Nanobody design against ribosomal protein uL24

Target, large ribosomal subunit protein uL24: MSKLHIKKGDIVFVNAGEDKGKTGRVLQVLVKDNRAIVEGINVVSKHTKPNAKNPQGGIEKKEAPIHLSNLNVVDPKSGKATRIGRKLNEKGALVRYSKKSGEEIK

Starting nanobody (VHH): QVQLVESGGGSVQAGGSLRLSCAASGSTFILNYMGWYRQAPGKQRELVAAIFASGVIYYADFVKGRFTISRDNAKNTVYLQMNSLKPEDTAVYYCKAILVLNGDADNPIDYWGQGTQVTVSS

Here is the predicted structure of the unmutated complex.
């Protein structure tokens, strides 16, 4: 499935659910769950008790995981959602490329 | 239906600054993507900077912090502040917008402006 090629740092388009039509940057990929955390997507309010990182506690807004099937990678050079292929570049490294444009996606 | 109107181009000395604007008219929808591209004579059109409705920003490597893109979603307007301009920045700068209706990413609608000339003399 091409969705398994989604990486941290990708710009993705949400193709289903409450956030359909929105874009965001992938903050983390949860490989075992086939989910990702995407900035500004699936944001929920979480009540945080006091701890070392947040001694005051309180209410925080956090992105909840979203299933990879709901995401398409966006090629920022074209601005369009695309399917991802992989190929060897001229240096012999495996890279991702946009199947729509043929251009490499970092 | 959607029309893009660029402004702010012109001539400037190396090291100078220009601010480009591109207003989208004829759309009641927030455009999913707005970006600036440039094309110098005899060269391919290349992306300079882009900004999504969500606020995600992309810059081409050659920008190196010299340009800043921003947008006003309420006005469907995108801006490009260009600082520390170099002669190699001389090109026609085009505004591009993409509309994705009903979340249908397979059928995006592209809009292009007519372009505005930027000339940077040494």
């Amino acid at each position: 499935m091409s969705k398994l090629h989604i990486k941290k740092g990708d710009i993705v388009f949400v193709n289903a659910g409450e956030d359909k039509g929105k874009t965001g940057r992938v903050l983390q990929v949860l490989v075992k769950d086939n989910r990702a955390i995407v900035e500004g997507i699936n944001v929920v309010s979480k009540h945080t008790k006091p701890n070392a990182k947040n001694p005051q506690g309180g209410i925080e807004k956090k992105e909840a995981p979203i299933h990879l099937s709901n995401l398409n990678v966006v090629d920022p050079k074209s601005g369009k959602a695309t399917r991802i292929g992989r190929k060897l570049n001229e240096k012999g490294a495996l890279v991702r490329y946009s199947k729509k444009s043929g251009e490499e996606i970092k | 239906q959607v029309q893009l109107v660029e402004s702010g181009g012109g001539s400037v000395q190396a090291g100078g600054s220009l601010r480009l604007s591109c207003a989208a008219s004829g759309s009641t929808f927030i455009l999913n993507y707005m970006g600036w591209y440039r094309q110098a004579p005899g060269k391919q059109r290349e992306l300079v900077a882009a900004i999504f409705a969500s606020g995600v920003i992309y810059y081409a490597d050659f920008v190196k912090g010299r340009f800043t893109i921003s947008r006003d979603n309420a006005k469907n307007t995108v801006y490009l502040q260009m600082n520390s301009l170099k002669p190699e920045d001389t090109a026609v700068y085009y505004c591009k917008a993409i509309l994705v209706l009903n979340g249908d990413a397979d059928n995006p609608i592209d809009y292009w402006g007519q372009g505005t000339q930027v000339t940077v003399s040494s």

The site comprised target strand residues, including Ile11, Phe13, Thr23, Arg25 and Val74, and the stretch from Pro76 to Lys80. The binder's CDR2 lay against Ile11, Thr23 to Arg25 and Val74, its CDR3 reached Phe13 and Lys80, and its CDR1 residue Tyr33 met Pro76, Ser78 and Gly79. Numbering is sequential along each chain rather than by an antibody scheme. All structures and binding outcomes here were computed, not measured.

Changes below are to the binder, and the residues it contacted are the target's. The starting nanobody served as the first lead.

1. Thr28→Ser, Leu31→Phe and Phe52→Tyr seemed, in the prediction, to hurt binding. CDR1 positions 28 and 31 had no stable contact before or after, and in CDR2 Tyr52 rested on Ile11, Thr23 and Val74 as Phe had. The contacts did not explain the loss.

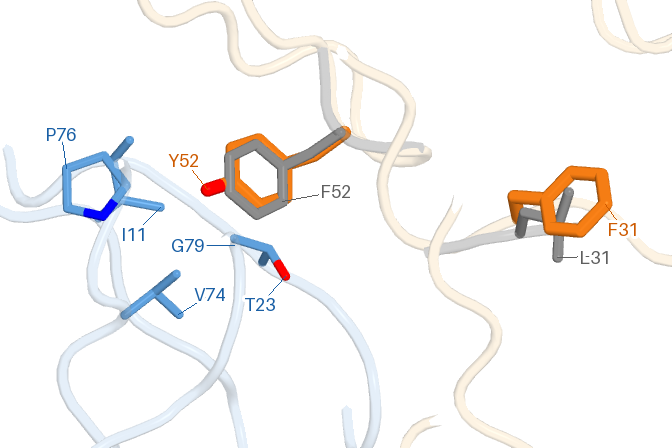
Phe52→Tyr and Leu31→Phe with target Ile11, Thr23 and Val74; old side chains are gray, new ones orange and target residues blue. Here and below, any dashes link polar atoms that lie close in one sampled model; the text follows the consensus of the predictions, so the two can differ.

2. Tyr33→Ile, Ala50→Asp and Val100→Trp were predicted to come out behind the current lead. Ile33 kept Gly79 but lost Ser78 and the hydrogen bond to the Pro76 backbone. Position 50 still only grazed Pro76. In CDR3, Trp100 retained Phe13, reached Thr23 and hydrogen-bonded to the Gly79 backbone. The binder shifted, gaining a backbone bond from Ala105 to Ala81, while Lys96 lost its bond to Ser78 and Ile98 left Gly79. The new contacts apparently did not repay those losses.

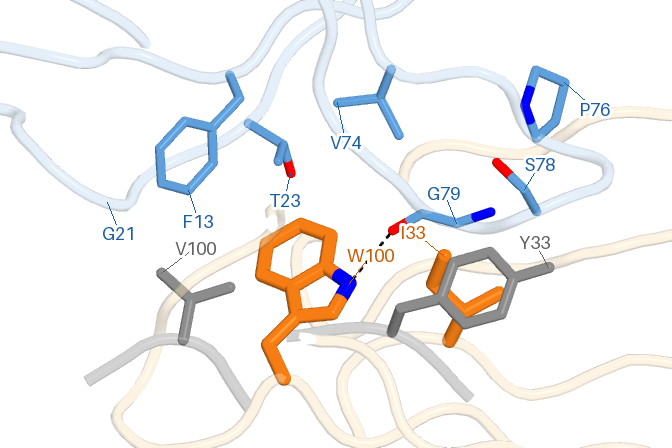
Val100→Trp and Tyr33→Ile with target Phe13, Thr23, Pro76 and Gly79.

3. Tyr33→Ser, Val56→Ile and Ile98→His gave a large computed regression, and the binder could not be placed reliably. Tyr33 had lain along the Pro76 loop, Val56 against Ile11 and Gly24, and Ile98 against Gly79 and Lys80. Losing nonpolar surface at 33 and 98 may have mattered.

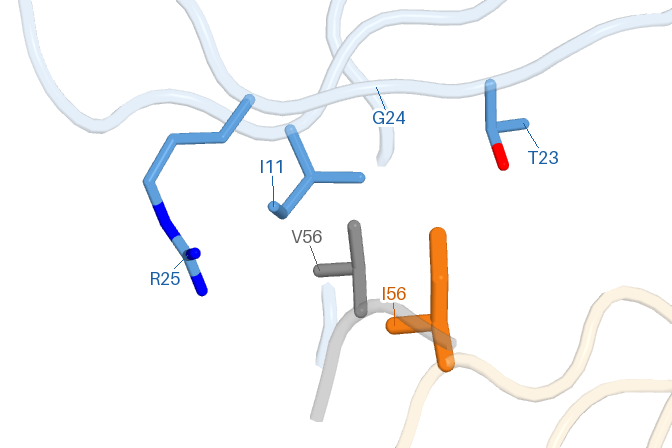
Val56→Ile with target Ile11, Thr23, Gly24 and Arg25.

4. With Asn32→Gln, Tyr33→Arg and Val100→Pro, the modelled interaction was greatly weakened, leaving no dependable placement. Asn32 had only brushed Phe13 and Gly21. Arginine would bring positive charge toward a lysine-bearing loop, and proline could distort CDR3 where Val100 had met Phe13.

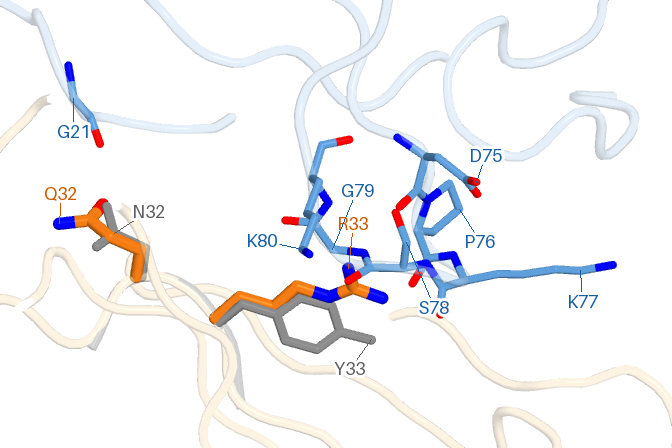
Tyr33→Arg and Asn32→Gln, overlaid on the earlier pose, with target Gly21 and Pro76 to Lys80.

5. Val56→Tyr, Asn102→Asp and Asp110→Tyr sent predicted binding far down, and the complex became uncertain. CDR3's Asn102 had hardly met Lys20. Likelier causes were crowding at Ile11 and Gly24 by Tyr56, or removal of Asp110's salt bridge to Lys80.

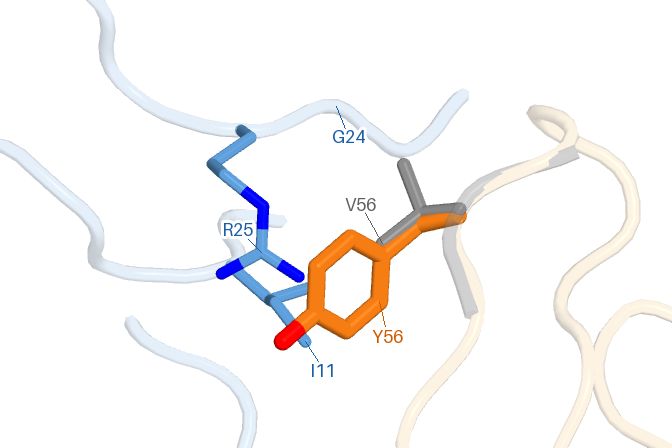
Val56→Tyr, overlaid on the earlier pose, with target Ile11, Gly24 and Arg25.

6. With Ile57→Val, Tyr58→Asp and Pro108→Asn, the interaction gained predicted strength, and this design became the current lead. In CDR2, Val57 preserved the backbone hydrogen bond to Arg25, while Asp58 kept Pro76 and added Ile11. In CDR3, Asn108 hydrogen-bonded to Lys80, which proline had merely lain against. Tyr33 left Ser78, and binder Lys96 no longer sat close to the like charge of Lys80. Better polar pairing around Lys80 plausibly helped, though no change was isolated.

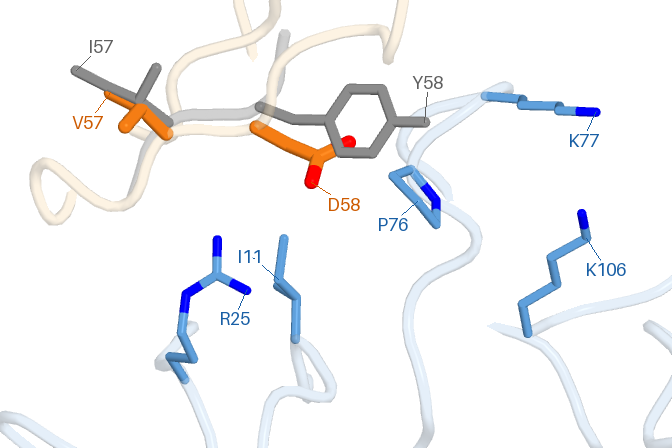
Tyr58→Asp and Ile57→Val with target Ile11, Arg25 and Pro76.

7. Tyr33→Ser and Phe52→Ser appeared to hurt predicted binding badly, and no trustworthy pose emerged. The rings had covered Gly79 and the Ile11, Thr23 and Val74 patch, respectively. Serines were probably too small and polar to replace them.

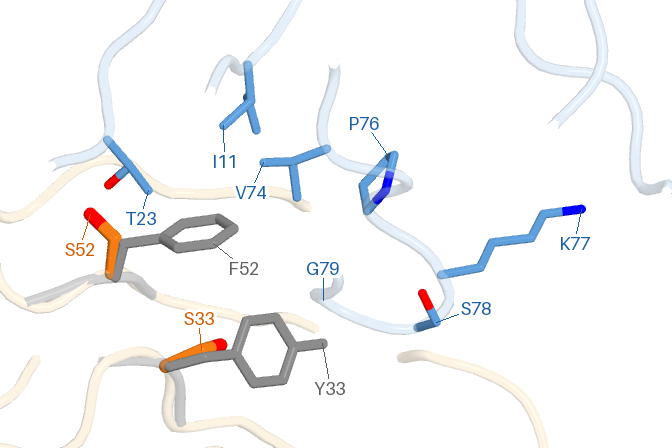
Phe52→Ser and Tyr33→Ser, overlaid on the earlier pose, with target Ile11, Thr23, Val74 and Gly79.

8. Ser54→Asn and Ile98→Asp were expected to fall far behind the current lead. In CDR2, Ser54 had hydrogen-bonded to both the backbone and side chain of Thr23; Asn kept only the backbone bond. Asp98 formed a salt bridge with Lys80 in place of isoleucine's nonpolar contact with Gly79 and Lys80, and Val56 slipped off Gly24. Charge pairing apparently could not compensate for the poorer fit.

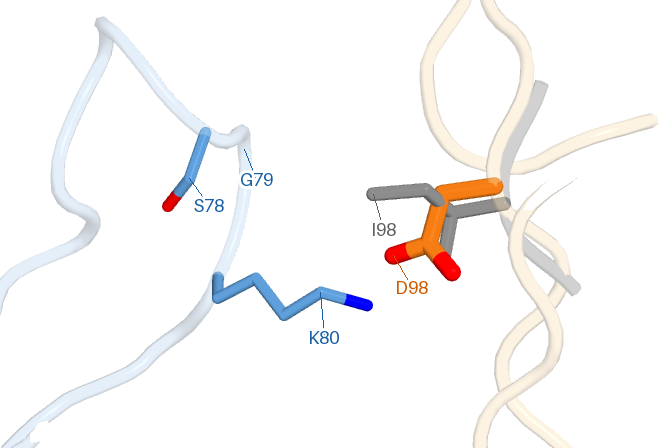
Ile98→Asp with target Ser78, Gly79 and Lys80.

9. Thr28→Ser, Phe29→Lys and Phe52→Tyr gave a computed improvement and were carried forward. Positions 28 and 29 had no lasting target contact, and Tyr52 kept Ile11, Thr23 and Val74. Tyr33 lost its bond to Pro76, Asp58 left Pro76, and framework Leu47 left Lys77, so contacts did not account for the gain. Ser28 and Tyr52 had also appeared in step 1, suggesting that the accompanying change or the altered lead made the difference.

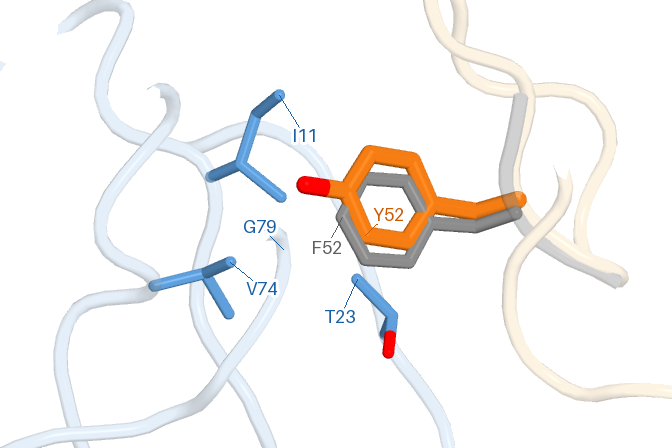
Phe52→Tyr with target Ile11, Thr23, Val74 and Gly79.

10. With Lys96→Arg, Gly103→Leu and Asp110→Met, all in CDR3, the predicted interaction was much weakened and its geometry unresolved. Lys96 had bonded to the Ser78 backbone, and Gly103 had skimmed Phe13, Lys20 and Gly21. Leucine might have restricted the loop, and, as in step 5, the acid that paired with Lys80 was gone.

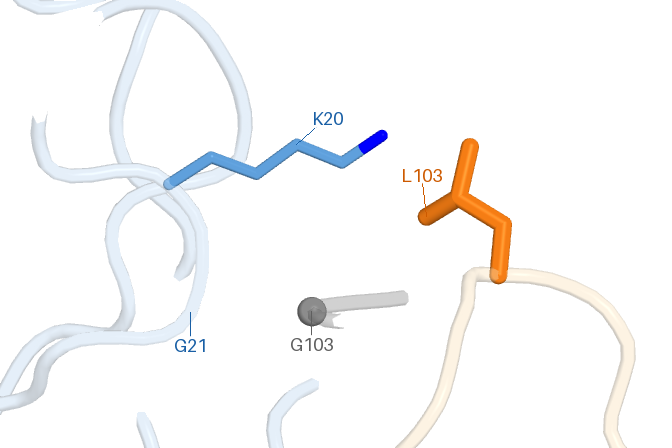
Gly103→Leu, overlaid on the earlier pose, with target Lys20 and Gly21.

11. Asn32→Thr, Val100→Met and Gly103→Glu lowered modelled binding sharply, with no convincing placement. Asn32 had been marginal, near Gly21. Methionine may have fitted Phe13 less well than compact valine, or the loop may have needed glycine's flexibility.

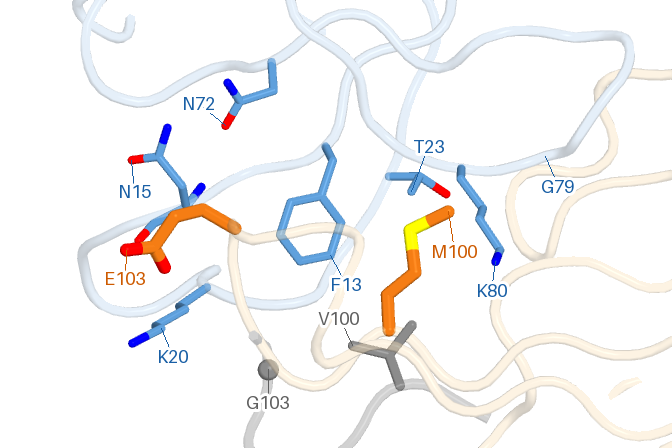
Val100→Met and Gly103→Glu with target Phe13, Lys20 and Thr23.

12. With Tyr33→Ile, Ile98→Thr and Ala105→Gly, the interaction lost much of its predicted strength, and the pose was unreliable. Each change shrank a contacting side chain: Tyr33 and Ile98 had shared Gly79, and CDR3's Ala105 had touched Phe13. Reduced nonpolar coverage was a reasonable explanation.

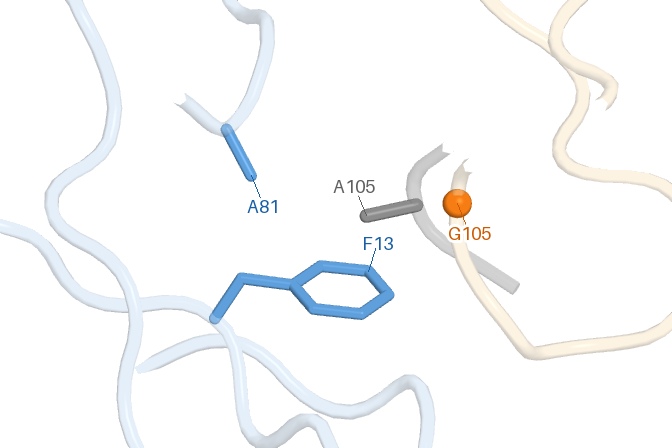
Ala105→Gly, overlaid on the earlier pose, with target Phe13 and Ala81.

13. Tyr33→Pro, Val100→Thr and Asp104→Glu looked very damaging to computed binding, and the binder found no well-defined position. CDR3's Asp104 had only lightly touched Phe13 and Lys20. Proline removed the ring over Gly79, and threonine introduced a hydroxyl where valine had met Phe13; either could have contributed.

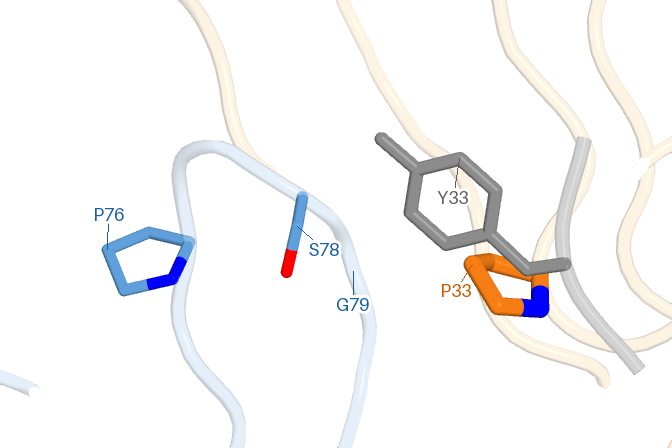
Tyr33→Pro with target Pro76, Ser78 and Gly79.

14. Asn32→Asp and Tyr33→Phe were predicted to come out ahead, and became part of the current lead. Position 32 still just grazed Gly21. Phe33 stayed on Gly79, which Tyr52 now reached too. Tyr33's hydrogen bond had already disappeared in step 9, so dropping the hydroxyl probably cost little while preserving a flat ring against glycine. The acid might also have suited this lysine-rich target; the two effects were not separated.

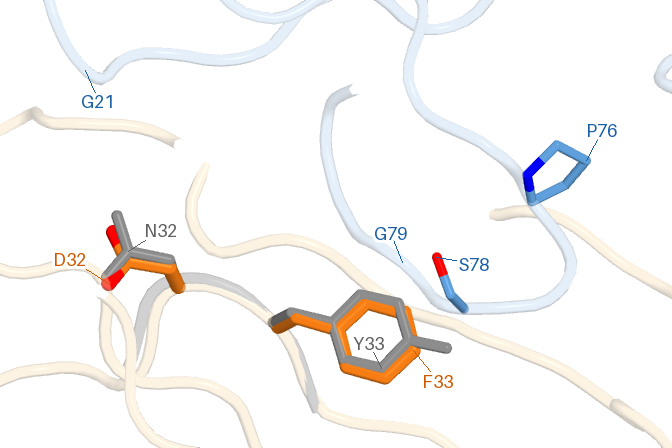
Tyr33→Phe and Asn32→Asp with target Gly21, Pro76, Ser78 and Gly79.

15. Tyr52→Ile, Val56→Met and Asp106→Tyr produced a steep predicted regression, without a credible pose. In the current lead, Tyr52 spanned Ile11, Thr23, Val74 and Gly79, Val56 fitted against Ile11, Gly24 and Arg25, and CDR3's Asp106 formed a salt bridge with target Lys100. The lost ring, longer side chain and missing charge were all possible causes.

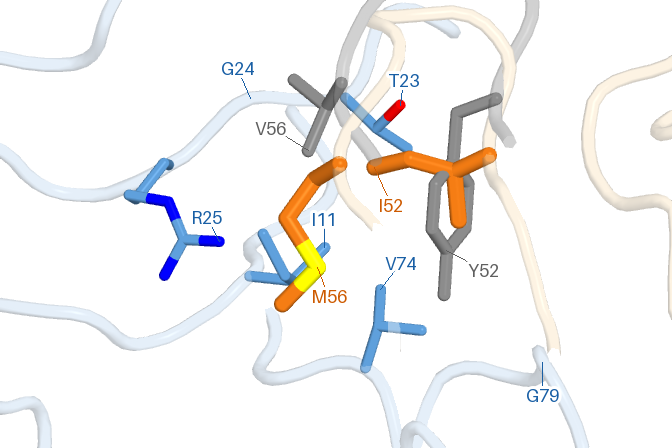
Tyr52→Ile and Val56→Met with target Ile11, Thr23, Gly24, Arg25 and Val74.

16. With Val56→Lys and Ile98→Tyr, the modelled interaction was severely weakened, and the binder's placement was doubtful. Lysine would put a long, positive side chain beside Ile11 and Arg25, while tyrosine may have been too bulky for isoleucine's place against Gly79 and Lys80.

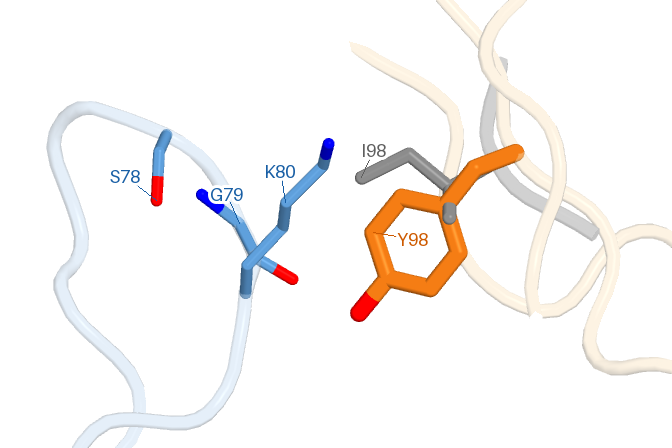
Ile98→Tyr, overlaid on the earlier pose, with target Ser78, Gly79 and Lys80.

The best design came from step 14 and combined the changes of steps 6, 9 and 14: QVQLVESGGGSVQAGGSLRLSCAASGSSKILDFMGWYRQAPGKQRELVAAIYASGVVDYADFVKGRFTISRDNAKNTVYLQMNSLKPEDTAVYYCKAILVLNGDADNNIDYWGQGTQVTVSS

Its predicted binding was far better than the starting nanobody's, although the modelled interface was only moderately certain.

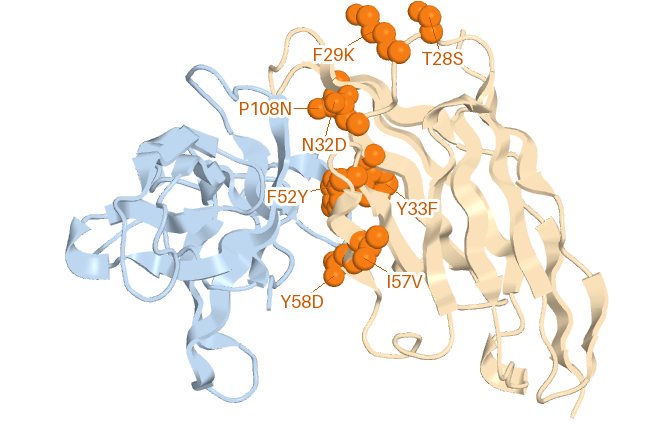
The final complex, target pale blue and binder pale orange, with side chains that differ from the start as orange spheres.

Since changes always came in groups, preferences at single positions remain inferences. The predictions favored aromatic rings at binder positions 33 and 52, covering target Gly79 and the Ile11, Thr23 and Val74 patch. They favored modest aliphatic side chains around these: Val56 at Ile11 and Gly24, Ile98 at Gly79 and Lys80, and Val100 and Ala105 at Phe13.

The preferred polar arrangement had binder Ser54 hydrogen-bonded to Thr23, the backbone at 57 to Arg25, and Tyr37 and Lys96 to the backbones of Lys77 and Ser78. Target lysines had acidic or polar partners: Asp110 and Asn108 for Lys80, Asp106 for Lys100, and framework Asp61 for Lys106.

The predictions argued against nonaromatic residues at 33 or 52, larger ones at 56, replacing Ile98, Val100 or Gly103, and removing the acids that paired with target lysines. A new salt bridge or hydrogen bond did not rescue designs that gave up existing close contacts to make it.